The target is the ribonuclease VapC from an Armatimonadota bacterium: MSQNEFILDSYAMLVFLQKEPGYGRVEALLKRAMSGEVKLHISAINMAEVQYYVIRRGRDAAKILAALEALPFRVESADSYIPAAVELKAKYGIPLPDCFAAAVAQDLKCPLVTGDREFRKLGEAVTVEWLR

The starting binder is a nanobody (VHH): QVQLQESGGGLVQAGGSLRLSCAASGTLPSNSVMGWYRQAPGKEREFVAAIARRGSALYADSVKGRFTISRDNAKNTVYLQMNSLKPEDTAVYYCAVWRLDLSTFTIEDYWGQGTQVTVSS

Backbone model:
């Protein structure tokens, strides 16, 4: 398991953006990614959830969306993960966006950083780093 | 501190084109965004376009398809190619550089002085 690559889901990003408990870990990962020390990944599906949150908040959404796009993420295309995400949905019954995050984590063999309790249902199928 | 120097504004007839340029002094962080806002008389400043260092661009709906933003990272310079200009594009155009400050969770931004674009019918 590489300690230099991490998968974030929308929960992790929203915790960071809202300064919720656990945000400090996400902040640290983002800073290390800015310096090239780690690689951060997010599914395009989970990025869409973050963008939806920003758009719904209204004021100056375009400025904030542009700043998010400038962050050092590898945005993983949804298309190649559809089969894996569907299998995870069928087996574990977690929400489909969570299945995409899990599929990326499985493929890349990297920890998924989240506090979303739905991921407990996956057991050992995905290594999770919990934000609490 | 970042200083921004805009150029390229002026008077143009409807349907015409202009190209704005803005050079930033100093070193820009890798998560910096360069972009353009505009302010017409009696209106609030509004977003026009933005571009990240890696080339991802975002446009306001009112300019999409007519305006193209581009960036020369070696020169810390952003460009706005404005085609098919309309009288409602008349405004002072402001260059801006901003980023999400990861420690404070706020947008840190810097603004140019503005350049007038006037589109006559």
């Amino acid at each position: 398991m590489s300690q230099n690559e991490f998968i974030l889901d929308s929960y992790a990003m929203l915790v960071f953006l809202q300064k919720e408990p656990g945000y400090g870990r996400v902040e640290a990962l983002l800073k290390r990614a800015m310096s090239g020390e780690v690689k951060l990944h997010i599914s395009a599906i989970n990025m869409a959830e973050v963008q939806y949150y920003v758009i719904r908040r209204g004021r100056d959404a375009a400025k904030i969306l542009a700043a998010l796009e400038a962050l050092p993420f590898r945005v993983e295309s949804a298309d190649s993960y559809i089969p894996a995400a569907v299998e995870l949905k069928a087996k574990y019954g977690i929400p489909l966006p969570d299945c995409f995050a899990a599929a990326v984590a499985q493929d890349l063999k990297c920890p998924l950083v989240t506090g979303d309790r739905e991921f407990r249902k996956l057991g050992e199928a995905v290594t999770v780093e919990w934000l609490r | 501190q970042v200083q921004l120097q805009e150029s390229g504004g002026g008077l143009v007839q409807a349907g015409g084109s202009l190209r704005l340029s803005c050079a930033a002094s100093g070193t820009l962080p890798s998560n910096s965004v360069m972009g353009w806002y505009r302010q017409a008389p009696g209106k609030e400043r509004e977003f026009v376009a933005a571009i990240a260092r890696r080339g991802s661009a975002l446009y306001a709906d009112s300019v999409k398809g007519r305006f193209t933003i581009s960036r020369d990272n070696a020169k810390n310079t952003v460009y706005l190619q404005m085609n098919s200009l309309k009288p409602e594009d008349t405004a002072v155009y402001y260059c801006a550089v901003w980023r999400l400050d990861l420690s404070t969770f706020t947008i840190e931004d810097y603004w140019g002085q503005g350049t007038q674009v006037t589109v006559s019918s």

The binder sits on a mostly helical face of VapC. Its CDR3 covers a hydrophobic patch around the target's Phe16 and Leu30, while CDR1, CDR2 and some framework residues meet the stretch from Asp60 to Ala70. Numbering is sequential along each chain, with no antibody scheme. Every structure and binding outcome here is computed, not measured.

Round 1 is L102Q, at a CDR3 leucine lying against the target's Phe16, Leu30 and Lys31. Binding after L102Q is predicted to be much weaker. The variant cannot be placed reliably, probably because a polar amide is a poor partner for this greasy patch.

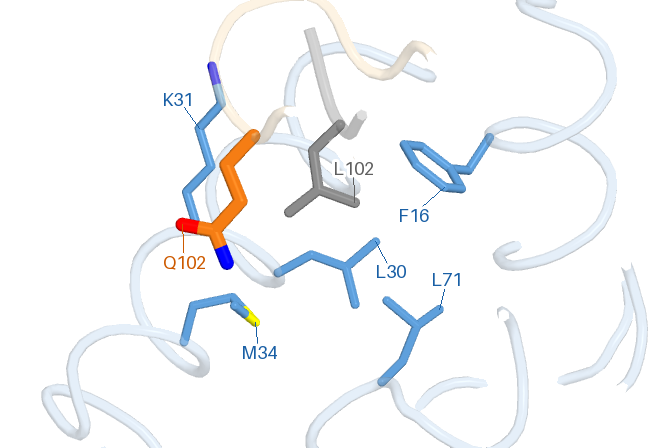
L102Q, overlaid on the earlier pose near Phe16, Leu30 and Met34, with the old side chain gray, the new one orange and target residues blue. The close-ups each come from a single predicted structure, whose polar contacts are dashed; the discussion ignores those that don't recur across predictions.

Round 2 tries L100V, where the leucine touches the target's Phe16. Against the target, L100V makes for a much worse predicted binder. Again no dependable pose emerges. Valine is still hydrophobic but is a carbon smaller, so it may simply fall short of the surface.

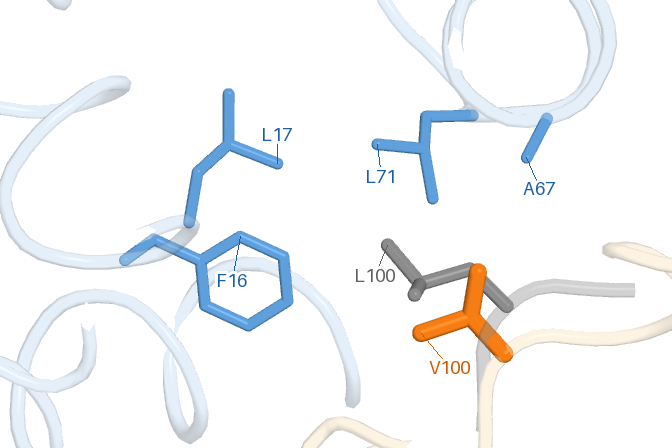
L100V beside the target's Phe16, Leu17, Ala67 and Leu71.

Round 3 is L58Y+F105Y. Leu58 in CDR2 rests on the target's Ala62, and Phe105 in CDR3 on Phe16, Lys19 and Tyr23. If both edits are applied, binding is expected to stay about flat. Tyr58 shifts to Ala66 and Glu69, hydrogen bonding to the latter, and Tyr105 keeps its neighbors and adds a hydrogen bond to Glu27. The binder's Ala52 loses Ala70. Exposed hydrogen bonds compete with water, which may be why these earn so little. The starting design remains the running best.

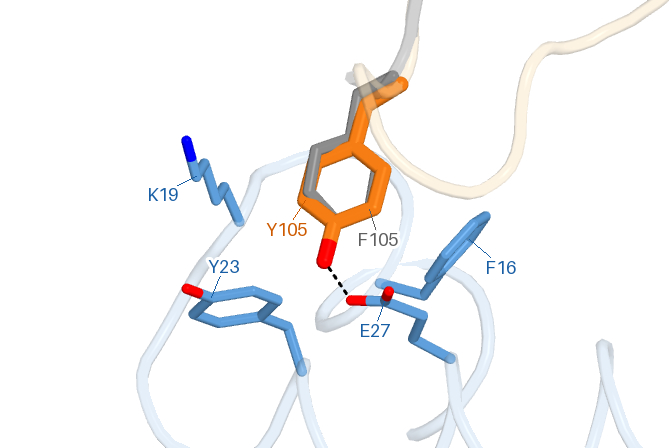
F105Y with the target's Phe16, Lys19, Tyr23 and Glu27.

Round 4 is D101R+F105G. Asp101 has no consistent target contact, while Phe105 lies against Phe16, Lys19 and Tyr23. Predicted binding after this pair is stronger, and it becomes the running best. Arg101 only grazes Phe16 and Tyr23, but the backbones of Gly105 and Leu102 now hydrogen bond to Tyr23. Leu100 gains Ala67 and Leu68, and Ser103 gives up a hydrogen bond to Lys31. The loop seems to have reseated itself, though neither edit can be credited alone.

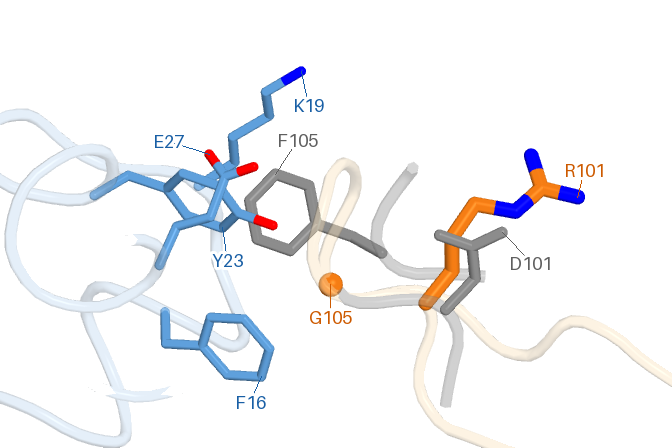
D101R+F105G near the target's Phe16, Lys19, Tyr23 and Glu27.

Round 5 combines S30A+V33T+L100M+L102M. In CDR1, Ser30 brushes the target's Met34 and Ala70, and Val33 sits on Ala66. Leu100 now touches Leu17, Ala67, Leu68 and Leu71, and Leu102 still covers Phe16, Leu30 and Lys31. Against the target, this set makes for a far worse binder in the predictions. Ala30 grazes Met34, Thr33 hydrogen bonds to the Ala66 backbone, Met100 trades Leu71 for Phe16, and Met102 leaves Phe16 and reaches Met34 and Leu71. Elsewhere Ala52 loses Ala70, and hydrogen bonds from Arg54 to Leu71 and Thr104 to Tyr23 disappear. Flexible methionines may hold the loop less firmly, but the blame cannot be divided.

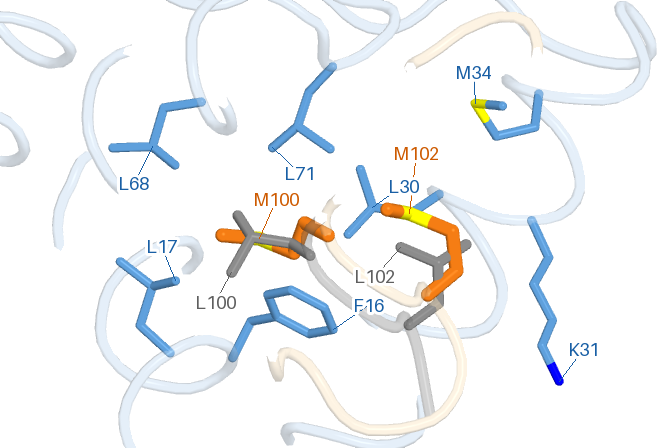
L100M and L102M among the target's Phe16, Leu17, Leu30, Met34 and Leu71.

Round 6 is S30G+G105T. Ser30 skims Met34 and Ala70, and Gly105 has its backbone hydrogen bond to Tyr23. With these edits, computed binding stays roughly level, so they are not kept. Gly30 is as peripheral as the serine, and Thr105 settles against Phe16, Leu17 and Lys19. Leu100 swaps Ala67 and Leu68 for Phe16, and Leu102 loses its bond to Tyr23. Gains and losses plausibly cancel.

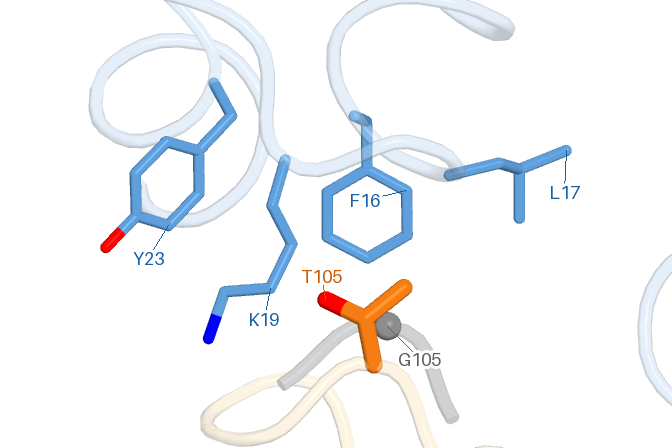
G105T next to the target's Phe16, Leu17, Lys19 and Tyr23.

Round 7 tries L102R, again at the leucine on Phe16, Leu30 and Lys31. Binding after L102R is modelled as far weaker. No trustworthy pose is found. A positive charge is probably unwelcome on a hydrophobic patch bordered by a lysine, and together with glutamine this suggests that the position needs a nonpolar side chain.

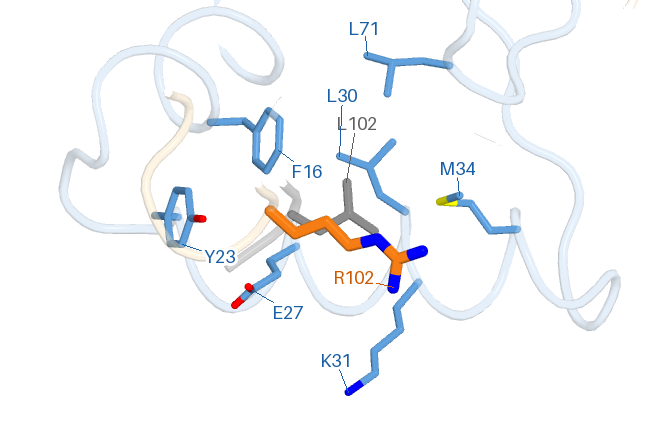
L102R with the target's Phe16, Glu27, Leu30, Lys31 and Met34.

Round 8 is W98Q. This CDR3 tryptophan lies along the target's Lys63 and hydrogen bonds to its backbone. Against the target, W98Q makes for a much poorer predicted binder. Its position on VapC becomes uncertain. Glutamine can also donate a hydrogen bond, so the likely loss is the broad, rigid ring that covers the lysine's carbon chain.

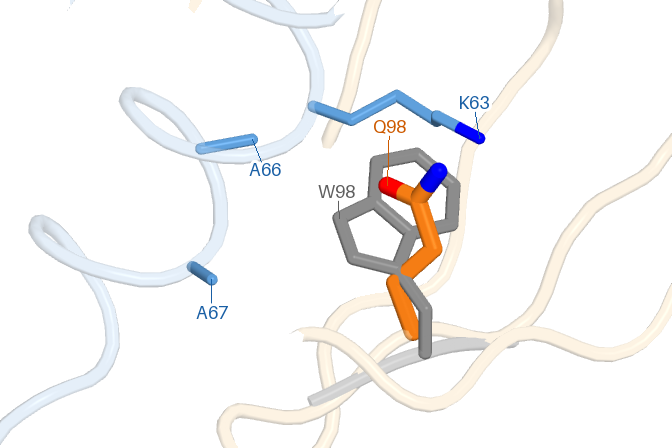
W98Q beside the target's Lys63, Ala66 and Ala67.

Round 9 is S103L, at a CDR3 serine in only faint contact with the target's Lys19, Tyr23 and Glu27. If S103L is applied, predicted binding drops sharply. Leu103 makes a backbone hydrogen bond to Tyr23 but finds no packing for its side chain, and Leu100 loses Ala67 and Leu68. Bulk at this polar edge may disturb the way the whole loop sits.

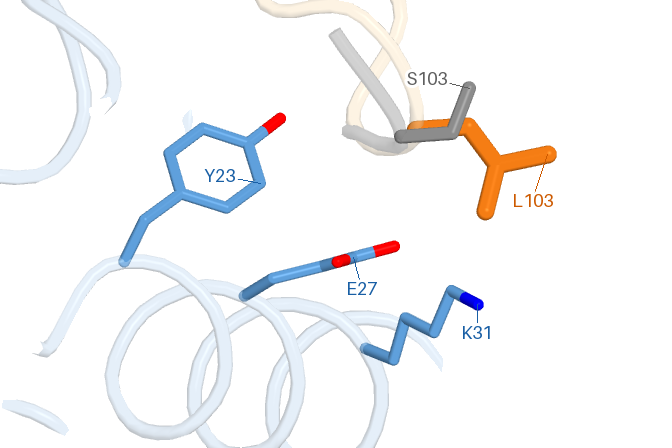
S103L near the target's Tyr23, Glu27 and Lys31.

Round 10 tries G105P, where glycine offers only its backbone hydrogen bond to Tyr23. Binding after G105P is predicted to be stronger, making this the running best. Pro105 nestles against Phe16, Leu17, Lys19 and Tyr23, while Leu100 exchanges Ala67 and Leu68 for Phe16. Threonine gave similar contacts without a gain, so the difference may be that proline's nonpolar ring also stiffens the loop.

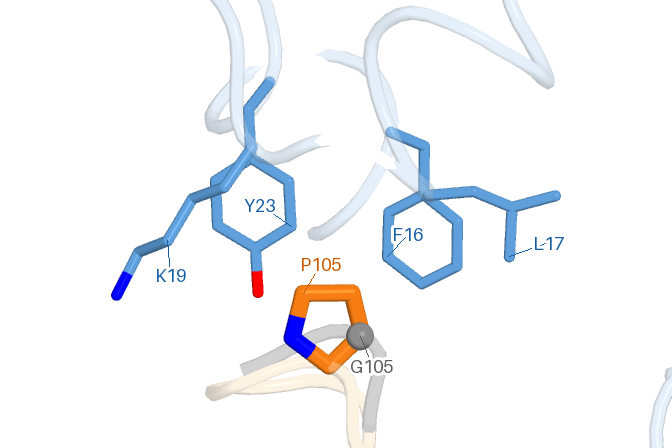
G105P with the target's Phe16, Leu17, Lys19 and Tyr23.

Round 11 is A52T+L58R+L100I+T106E. Ala52 touches the target's Ala70, Leu58 touches Ala62, Leu100 lies against Phe16 and Leu71, and Thr106 has no regular partner. Against the target, the set makes for a better predicted binder, and all four edits carry forward. Thr52 contacts both Glu69 and Ala70. Arg58 lays its chain over Ala62 and Leu65 and forms a salt bridge with Glu69. Ile100 meets Phe16, Ala67 and Leu68, and Glu106 stays clear of the target. Ser56 loses its packing against Glu69, as does Ile107 against Lys63. The salt bridge and the isoleucine's fit are plausible contributors, but neither is tested alone. Since isoleucine is branched like valine, the trouble in round 2 looks more like size than branching.

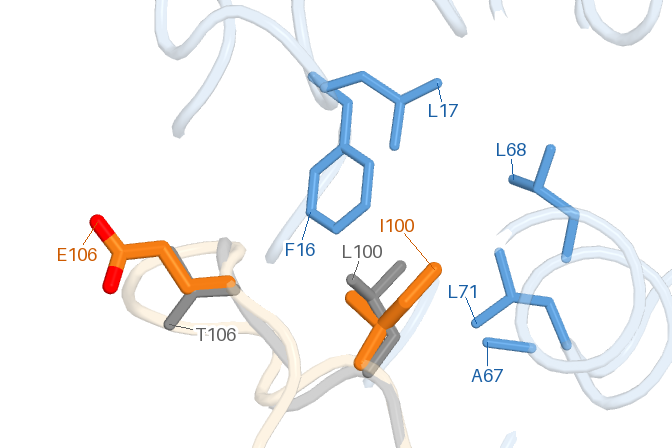
L100I and T106E, with the target's Phe16, Leu17, Ala67, Leu68 and Leu71.

Round 12 is R54G+S56R in CDR2. Arg54 hydrogen bonds to the backbone of the target's Glu69 and Leu71, and Ser56 hydrogen bonds to Glu69. If the pair is applied, binding is expected to stay about the same, and the running best stands. Gly54 makes no lasting contact and Arg56 only brushes Glu69. The contacts do not explain why these losses cost so little, though Arg58 may already satisfy the glutamate.

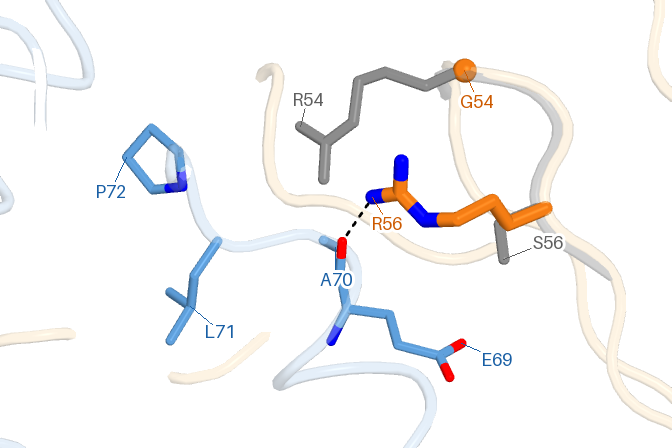
R54G+S56R near the target's Glu69, Ala70, Leu71 and Pro72.

Round 13 takes V33T on its own, at the valine resting on the target's Ala66. Computed binding after V33T is weaker. Thr33 hydrogen bonds to the Ala66 backbone in place of the nonpolar contact. The two side chains have nearly the same shape, so the likely cost is stripping water from a hydroxyl where a methyl group fits well.

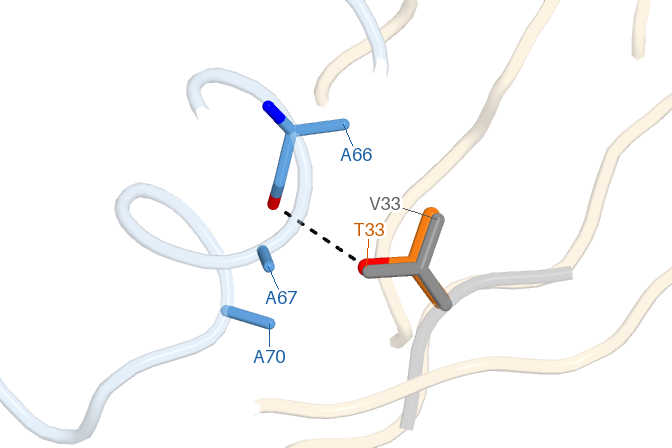
V33T beside the target's Ala66, Ala67 and Ala70.

Round 14 combines V33L+R54D+L102G+S103K. Val33 sits on Ala66, Arg54 bonds to the Glu69 and Leu71 backbone, Leu102 covers Phe16, Leu30 and Lys31, and the Ser103 backbone now bonds to Tyr23. Against the target, this makes for a far worse modelled binder. The nanobody adopts a different pose, with Leu33 on Met34, Asp54 just reaching Gly36, Gly102 skimming Glu27 and Lys31, and the Lys103 backbone bonded to Lys19. Removing the Leu102 side chain is a natural suspect given rounds 1 and 7, but the other edits may share the blame.

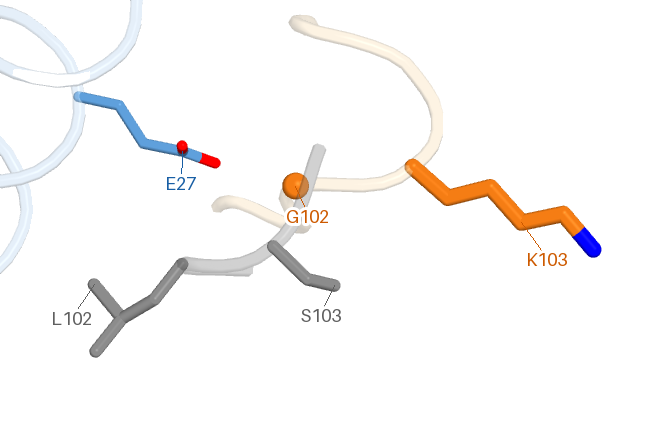
L102G and S103K near the target's Glu27, with the old binder overlaid on the new pose.

Round 15 isolates S103K, at the serine whose backbone hydrogen bonds to Tyr23. If S103K is applied, predicted binding goes down. That bond is gone, and Lys103 merely grazes Lys19, Tyr23 and Glu27, forming no salt bridge. As with leucine, a larger side chain seems to suit this spot less well than serine.

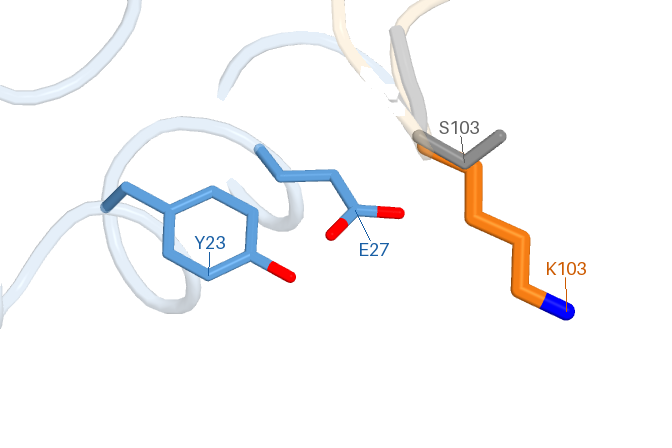
S103K with the target's Tyr23 and Glu27.

The best design overall is the one from round 11, which differs from the start by A52T+L58R+L100I+D101R+F105P+T106E. It is predicted to bind far better than the starting nanobody, with a confidently modelled interface.

Its sequence is: QVQLQESGGGLVQAGGSLRLSCAASGTLPSNSVMGWYRQAPGKEREFVAAITRRGSARYADSVKGRFTISRDNAKNTVYLQMNSLKPEDTAVYYCAVWRIRLSTPEIEDYWGQGTQVTVSS

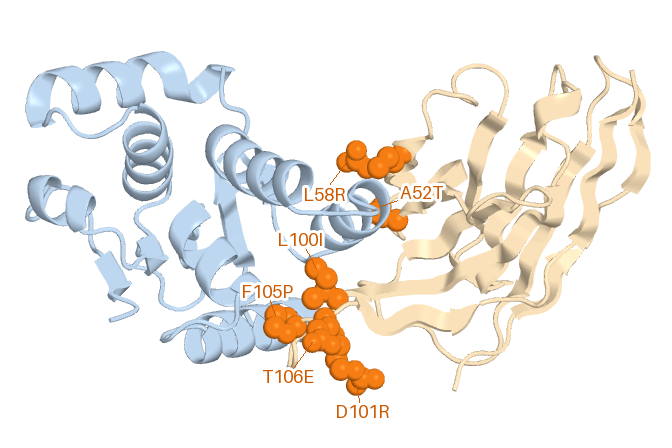
The final complex, with the target pale blue, the binder pale orange and side chains that differ from the start as orange spheres.

For this face of VapC, the predictions favor a CDR3 that fits closely around the target's Phe16. That means leucine at binder position 102 against Phe16, Leu30 and Lys31, isoleucine or leucine at 100, and a compact, rigid proline at 105. They also favor tryptophan at 98 along the target's Lys63, a small serine at 103 by Tyr23, and nonpolar valine at 33 on Ala66. Threonine at 52 and arginine at 58 suit the area around Glu69, though their support comes from a combined change, and the hydrogen bonds from 54 and 56 look less essential. The binder's Asn31, Tyr37, Phe47 and Asp109 keep their partners (Met34 and Ala70, Asp60, Ala62 and Lys63, respectively) but are never varied.

The predictions argue against polar or charged residues at 102, a smaller side chain at 100, loss of the ring at 98, bulk at 103, and trading nonpolar contact for a hydrogen bond at 33.